# Shaping a minibinder for an HTH iclR-type domain-containing protein

The target is an HTH iclR-type domain-containing protein from Bacillaceae.

Target sequence: MGKWKGTILKCGEVVYGNYRYLNDTRYKGDWTPWIQFFLQCVHLQAKQNVRLIQKVNDLYEEDLEKASALVNSQNIRTVVNVMFQHPIFTAKQMAELTGLPEATVRRYLNRFEEQKLIFSDGRMRSKTYYYYNLLDQLR

Starting binder: ERSFLERFFEDPSAAIKEAQSKAERIQEGADNVDSMSDEELRELAEEAVDFHEALSELMRRLRQ

Co-folded model of the target and the binder:
Amino acid sequence: MGKWKGTILKCGEVVYGNYRYLNDTRYKGDWTPWIQFFLQCVHLQAKQNVRLIQKVNDLYEEDLEKASALVNSQNIRTVVNVMFQHPIFTAKQMAELTGLPEATVRRYLNRFEEQKLIFSDGRMRSKTYYYYNLLDQLR
Amino acid sequence: ERSFLERFFEDPSAAIKEAQSKAERIQEGADNVDSMSDEELRELAEEAVDFHEALSELMRRLRQ
């Protein structure tokens, strides 16, 4: 019971909108309206989060297909997976996380940048790449 | 035993279906509180806390 009060406060306005039930529950010992309100809060937040992760998964499938069309490599899924886990990266970081040679990674990233799958800061050394398709979904 | 976060990255479609099913079951419980025992309500509420925390952890990792 105690941890539920903290969770309810994280649900925002729905938590504040039913504080009268919390008072009645505590004073009269009726927990049912409080539990009902809490379950509704969890459901509403879950719907929003599920919509977002569905969009992220749809993006993953779409961009995996695009990346596979740009680079014919058995390692392309691994590269795209790293882009999703680290949407801001350097070629060195990508090579370290994928286990691929840095030269191979630079070739892939150049192809991705040419087709605007990723963008960069334009530096000659330690160039930083940005996977905006994902970053824009998460803002 | 693997966390929900780990299951999502391994198989996102399955994890999404799991989360959708849990969200629907929680709403069904909320709609039917008068037909549930106190023990059933407490158990569902505890599952709801665990579900909320697991999903929140995934959202934090995605937004890092």

All structures and binding effects described here are computed predictions rather than measurements.

## The central helical face

Step 1 makes the replacements A23L/V49L. Binder A23 has a backbone hydrogen bond with target H43, while V49 rests against target K3, W4 and F38. The pair is predicted to be advantageous and becomes the template, the best design so far, on which further steps build. L23 reaches target H43, A46, K47 and V50, whereas L49 keeps only F38. Broader nonpolar coverage by L23 plausibly helps, but neither replacement is tested alone.

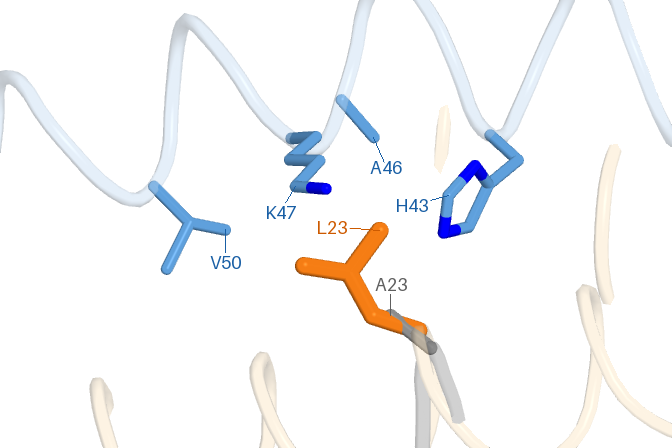
A23L, with the old side chain gray, the new one orange, and target H43, A46, K47 and V50 blue. In every panel, a dashed line is a polar contact in that particular model; the description keeps to bonds found in a majority of the models.

Step 2 tries I26V/D34K. Binder I26 lies against target L39 and H43, and D34 grazes target T32. The change is predicted to be tolerated, without gain, so the template stays. V26 keeps both partners and adds target V42, while K34 makes no lasting contact. A smaller branched side chain apparently suffices at 26.

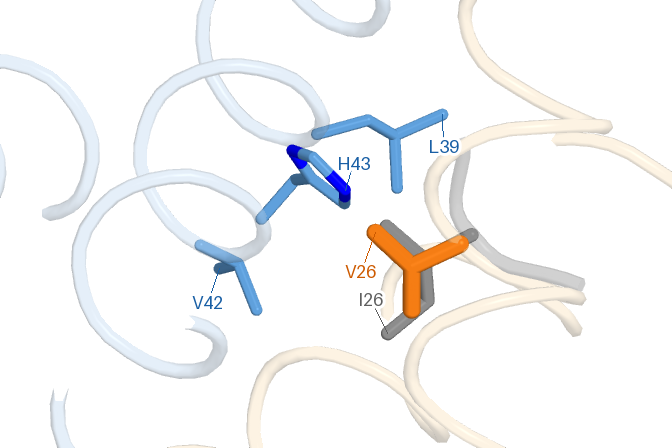
I26V beside target L39, V42 and H43.

In step 3, S13A/L49F alters a serine that brushes target N57 and the leucine on target F38. The predicted effect is neutral, leaving the template unchanged. A13 remains marginal, and F49 touches target Y16 as well as F38. Binder E46 loses its polar bonds to target Y16 and R20, which may be dispensable.

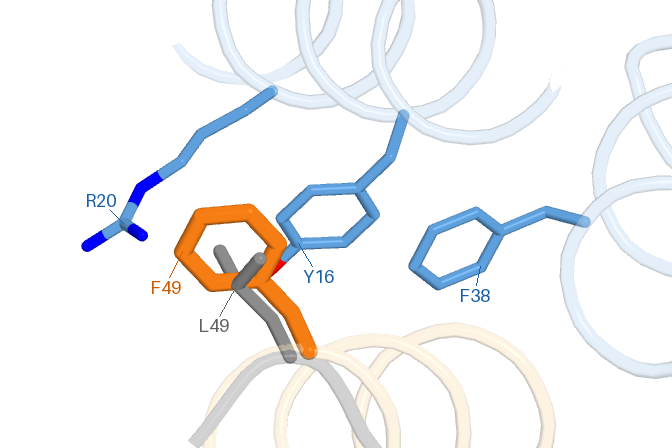
L49F near target Y16, R20 and F38.

Step 4, L44R/A48V, changes residues touching target L39 and V42, respectively. It is predicted to be severely damaging and is discarded. R44 still meets L39 and V48 spreads across target F38, L39 and V42, but binder L23 loses target H43 and I26 loses L39. Crowding at 48, or a charge beside nonpolar surface, could be responsible.

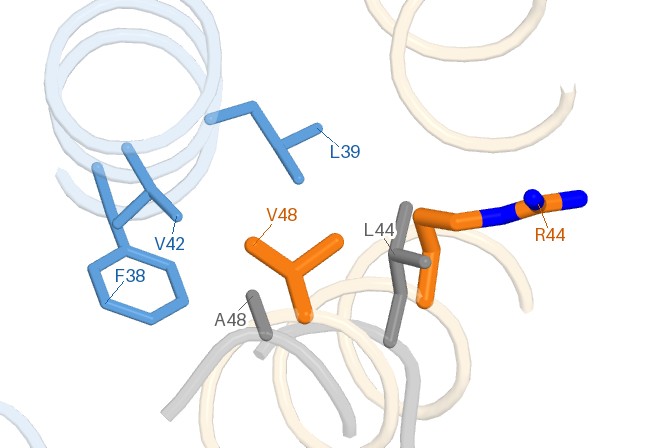
L44R/A48V with target F38, L39 and V42.

Step 5 is Q27K/L44V. Binder Q27 touches and hydrogen-bonds to target H43, and L44 sits on target L39. Predicted to be tolerated, the pair does not displace the template. K27 and V44 keep those partners, although the hydrogen bond disappears. Neither that bond nor leucine's full length seems essential.

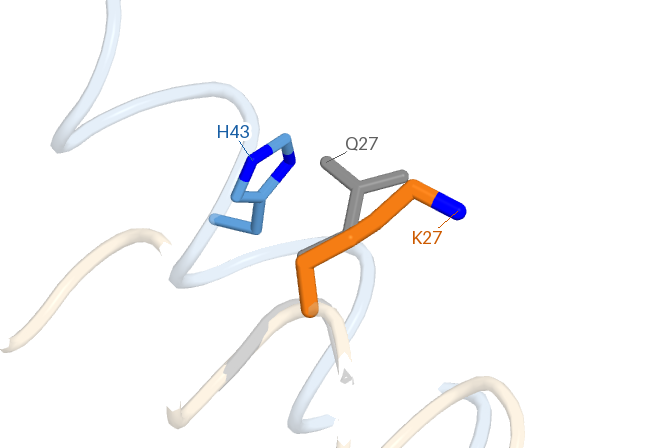
Q27K next to target H43.

## Along the binder's second and third helices

Step 6 introduces H52F/R63L. Binder H52 contacts target L9 and V42 and hydrogen-bonds to E13, while R63 bonds to the backbone of target L138. The result is predicted to be damaging, and the template stands. F52 instead meets target Q45, and L63 simply leans on L138. Neither new side chain can donate a hydrogen bond, which may explain the cost.

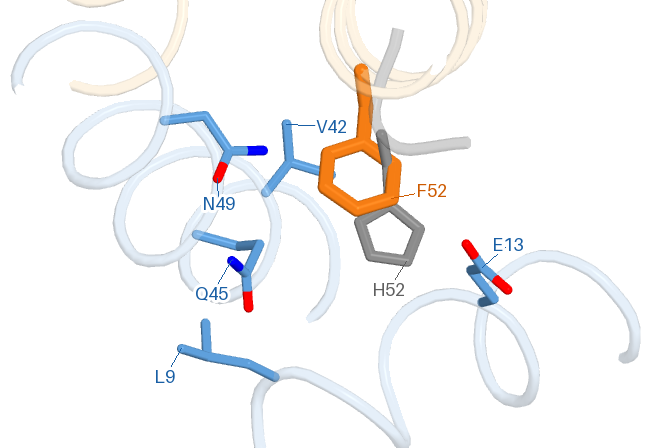
H52F among target L9, E13, V42 and Q45.

Step 7 tests A30M/L44W. Both original residues touch target L39, and A30 also has a backbone hydrogen bond with target Q36. This pair, too, is predicted to be damaging and is dropped. M30 reaches target L39, Q40 and H43, and W44 stays on L39, but binder L23, I26 and V33 each lose a contact. The added bulk probably displaces these neighbours.

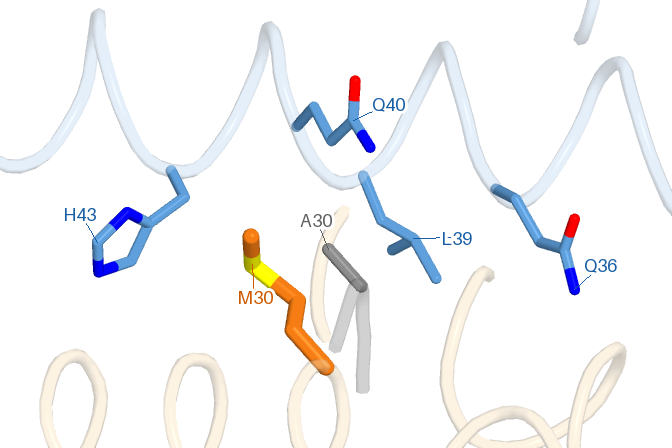
A30M with target Q36, L39, Q40 and H43.

Step 8, L55K/M59R, replaces side chains lying on target A46 and N49, respectively. The prediction is strongly damaging, so the template remains. The binder can no longer be placed reliably, and no new contacts can be read. A likely cause is the cost of stripping water from charged groups where nonpolar ones sat.

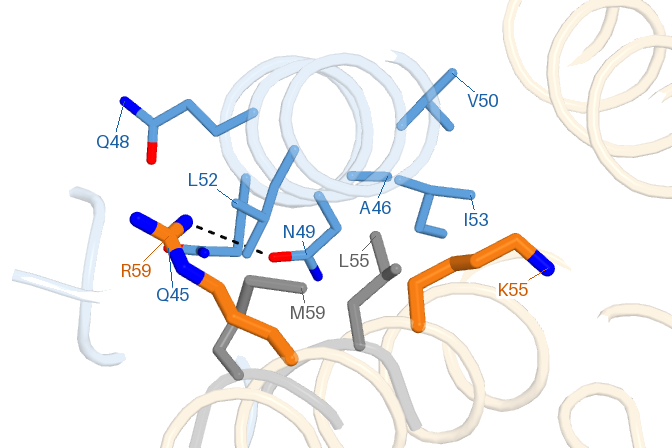
L55K/M59R with target A46, N49, L52 and I53.

In step 9, A45M/A48L enlarges two alanines, the first against target Y16 and F38, the second against target V42. It is predicted to be highly damaging and is set aside. M45 adds target Y19 and L48 adds target L39, yet binder I26 loses L39 and A30 loses its bond to target Q36. As in step 4, position 48 may lack room, though both steps include another replacement.

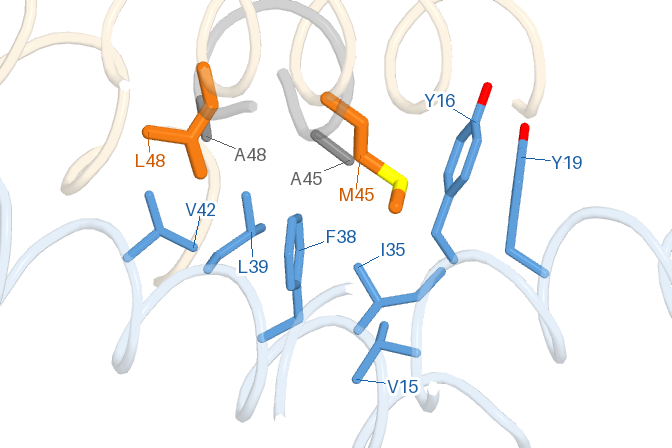
A45M/A48L among target Y16, Y19, F38, L39 and V42.

## Around target V50, I53 and Q85

Step 10 makes I16Q/Q64K. Binder I16 covers target I53, Q54 and N57, while the terminal Q64 skims target Q85 and H86. The change is predicted to be damaging and is not kept. Q16 retains I53 and Q54, hydrogen-bonding to the latter, and K64 has no stable partner. The new bond may not repay placing a polar amide against isoleucine.

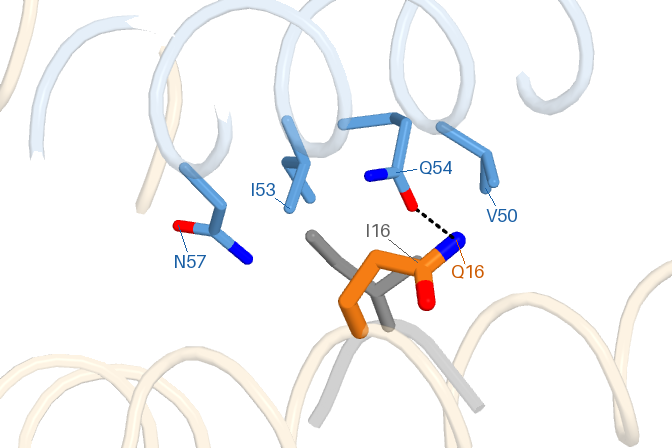
I16Q beside target I53, Q54 and N57.

Step 11 is L55Y/R61N. Binder L55 rests on target A46, and R61 hydrogen-bonds to the backbone of target Q85. A severely damaging prediction leaves the template in place. Y55 contacts target I53 instead, and N61 makes no persistent contact. The ring may not fit beside A46, and asparagine may be too short to reach Q85.

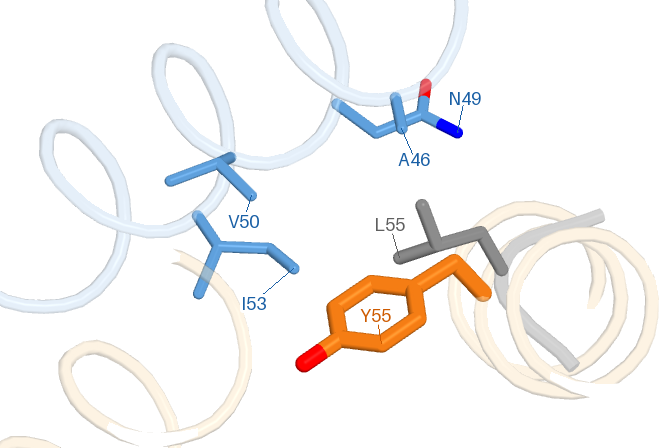
L55Y with target A46, N49, V50 and I53.

Step 12 tries F9R/L23P. Binder F9 touches target Q85, and L23 spans target H43, A46, K47 and V50. The pair is predicted to be very damaging and is rejected. R9 disengages, while P23 keeps A46 and K47, has a backbone bond with H43 and loses V50. Proline lacks an amide hydrogen and may strain the second helix, though losing F9 could also matter.

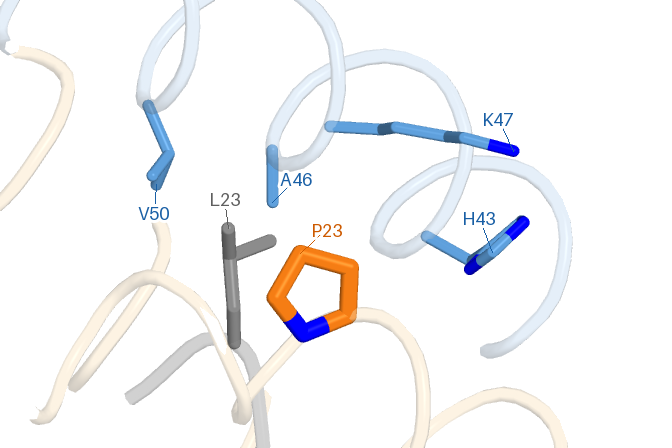
L23P facing target H43, A46, K47 and V50.

In step 13, L55E/L62E replaces leucines on target A46 and L138, respectively. Predicted to be severely damaging, it is also dropped. No dependable bound arrangement emerges, so contacts cannot explain the result. Burying carboxylates is probably costly, and all three steps involving position 55 fit a preference for a medium-sized nonpolar residue.

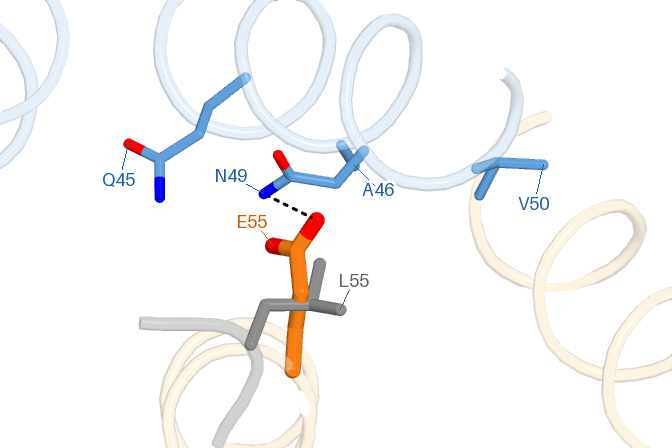
L55E with target Q45, A46, N49 and V50.

## The flanks of the interface

Step 14 tests V33Y/E46V. Binder V33 touches target T32 and Q36, while E46 hydrogen-bonds to target Y16 and forms a salt bridge with R20. The predicted effect is damaging, and the template holds. Y33 keeps the same partners, V46 loses contact, and binder A30 loses its bond to Q36. Since step 3 sheds E46's polar bonds without net cost, tyrosine's bulk or valine's weak helix preference may matter more.

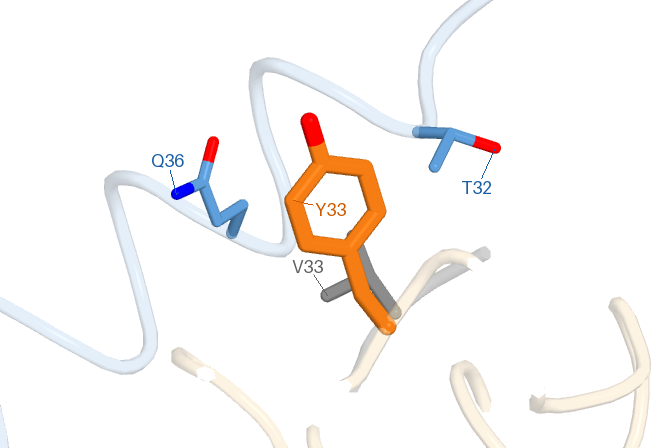
V33Y against target T32 and Q36.

Step 15, R42Y/L49Y, changes residues on target Y19 and F38, respectively. It is predicted to be tolerated but is not adopted. Both tyrosines keep those partners, with Y42 adding target L22 and I35 and Y49 adding target G12, while binder E46 disengages. There seems to be room for these rings, but no net reward.

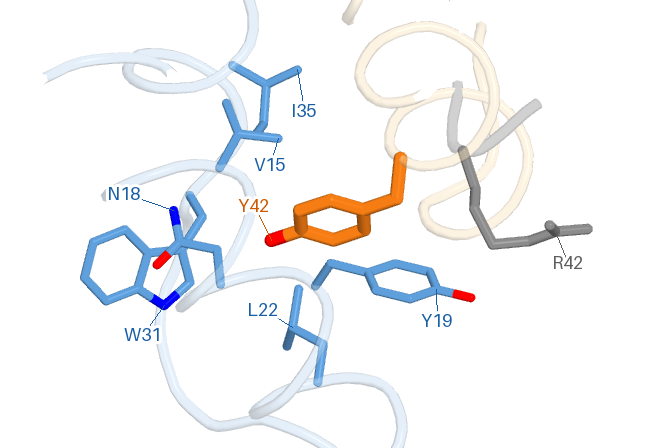
R42Y near target Y19, L22 and I35.

Step 16 introduces R42W/F51Y, where binder R42 meets target Y19 and F51 meets target A46. This combination is predicted to be damaging and is discarded. W42 shifts to target W4, W31 and I35, and Y51 has no steady contact. The larger ring at 42 may disturb the fit, or the hydroxyl at 51 may suit its nonpolar site poorly.

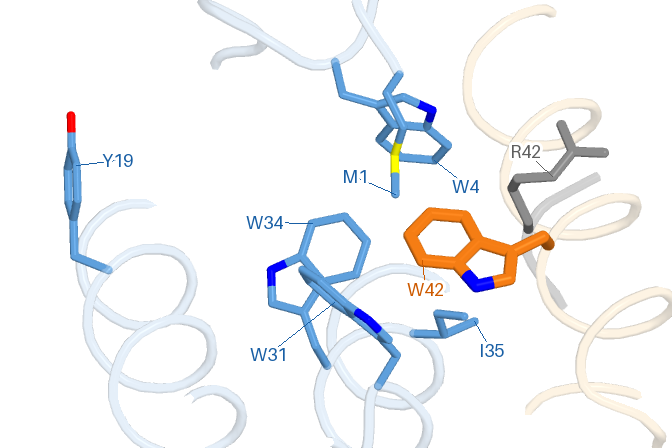
R42W among target W4, Y19, W31 and I35.

Step 17 makes I16V/L49A. Binder I16 lies on target I53, Q54 and N57, and L49 on target F38. The pair is predicted to be advantageous and becomes the template. V16 keeps I53 and Q54, A49 still touches F38, and binder F8 gains target V56, while E46 loses target Y16 and R20. Smaller nonpolar side chains may let the helices settle better, but the contacts do not single out either replacement.

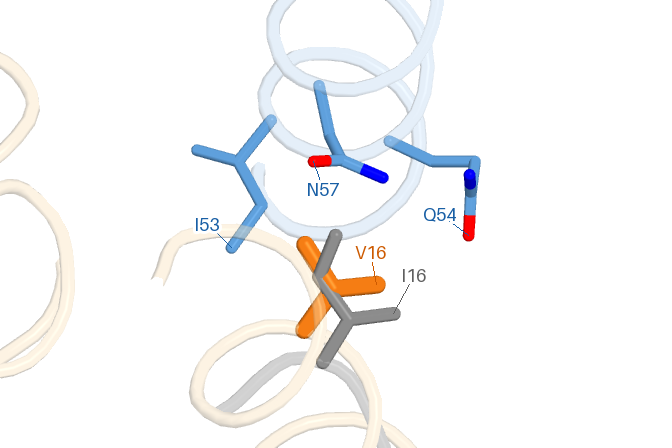
I16V beside target I53, Q54 and N57.

## The whole interface

The best design overall carries I16V/A23L/V49A relative to the start: ERSFLERFFEDPSAAVKEAQSKLERIQEGADNVDSMSDEELRELAEEAADFHEALSELMRRLRQ

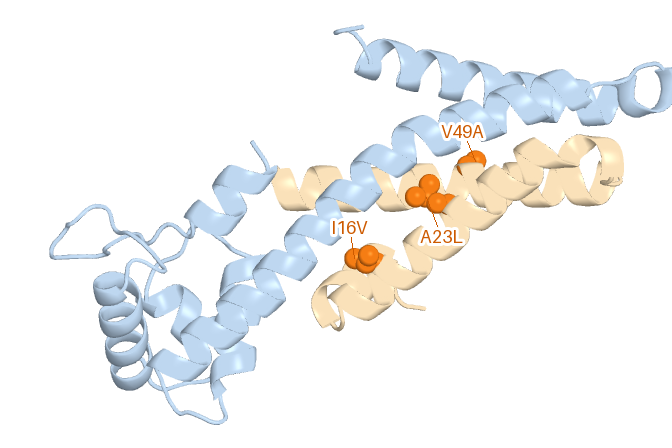
The final complex, with the target pale blue, the binder pale orange and the side chains of I16V/A23L/V49A as orange spheres.

The predictions favor a closely fitting nonpolar face along the target's helical stretch from T32 to N57. On the binder, that means leucine at 23 and 55, a compact aliphatic residue at 16, valine at 33, and alanine at 30, 45 and 48. Positions 26 and 44 accept valine. Position 49 accommodates rings, although the best design uses alanine. The predictions also favor keeping nonpolar F9, F51, M59 and L62, along with H52 and the arginines at 61 and 63, which bond to the target's backbone.

Because the replacements come in pairs, these preferences are inferences. They argue against charges at binder positions 55, 59 and 62, proline at 23, and extra bulk near target L39 and V42, where new contacts tend to come at a neighbour's expense.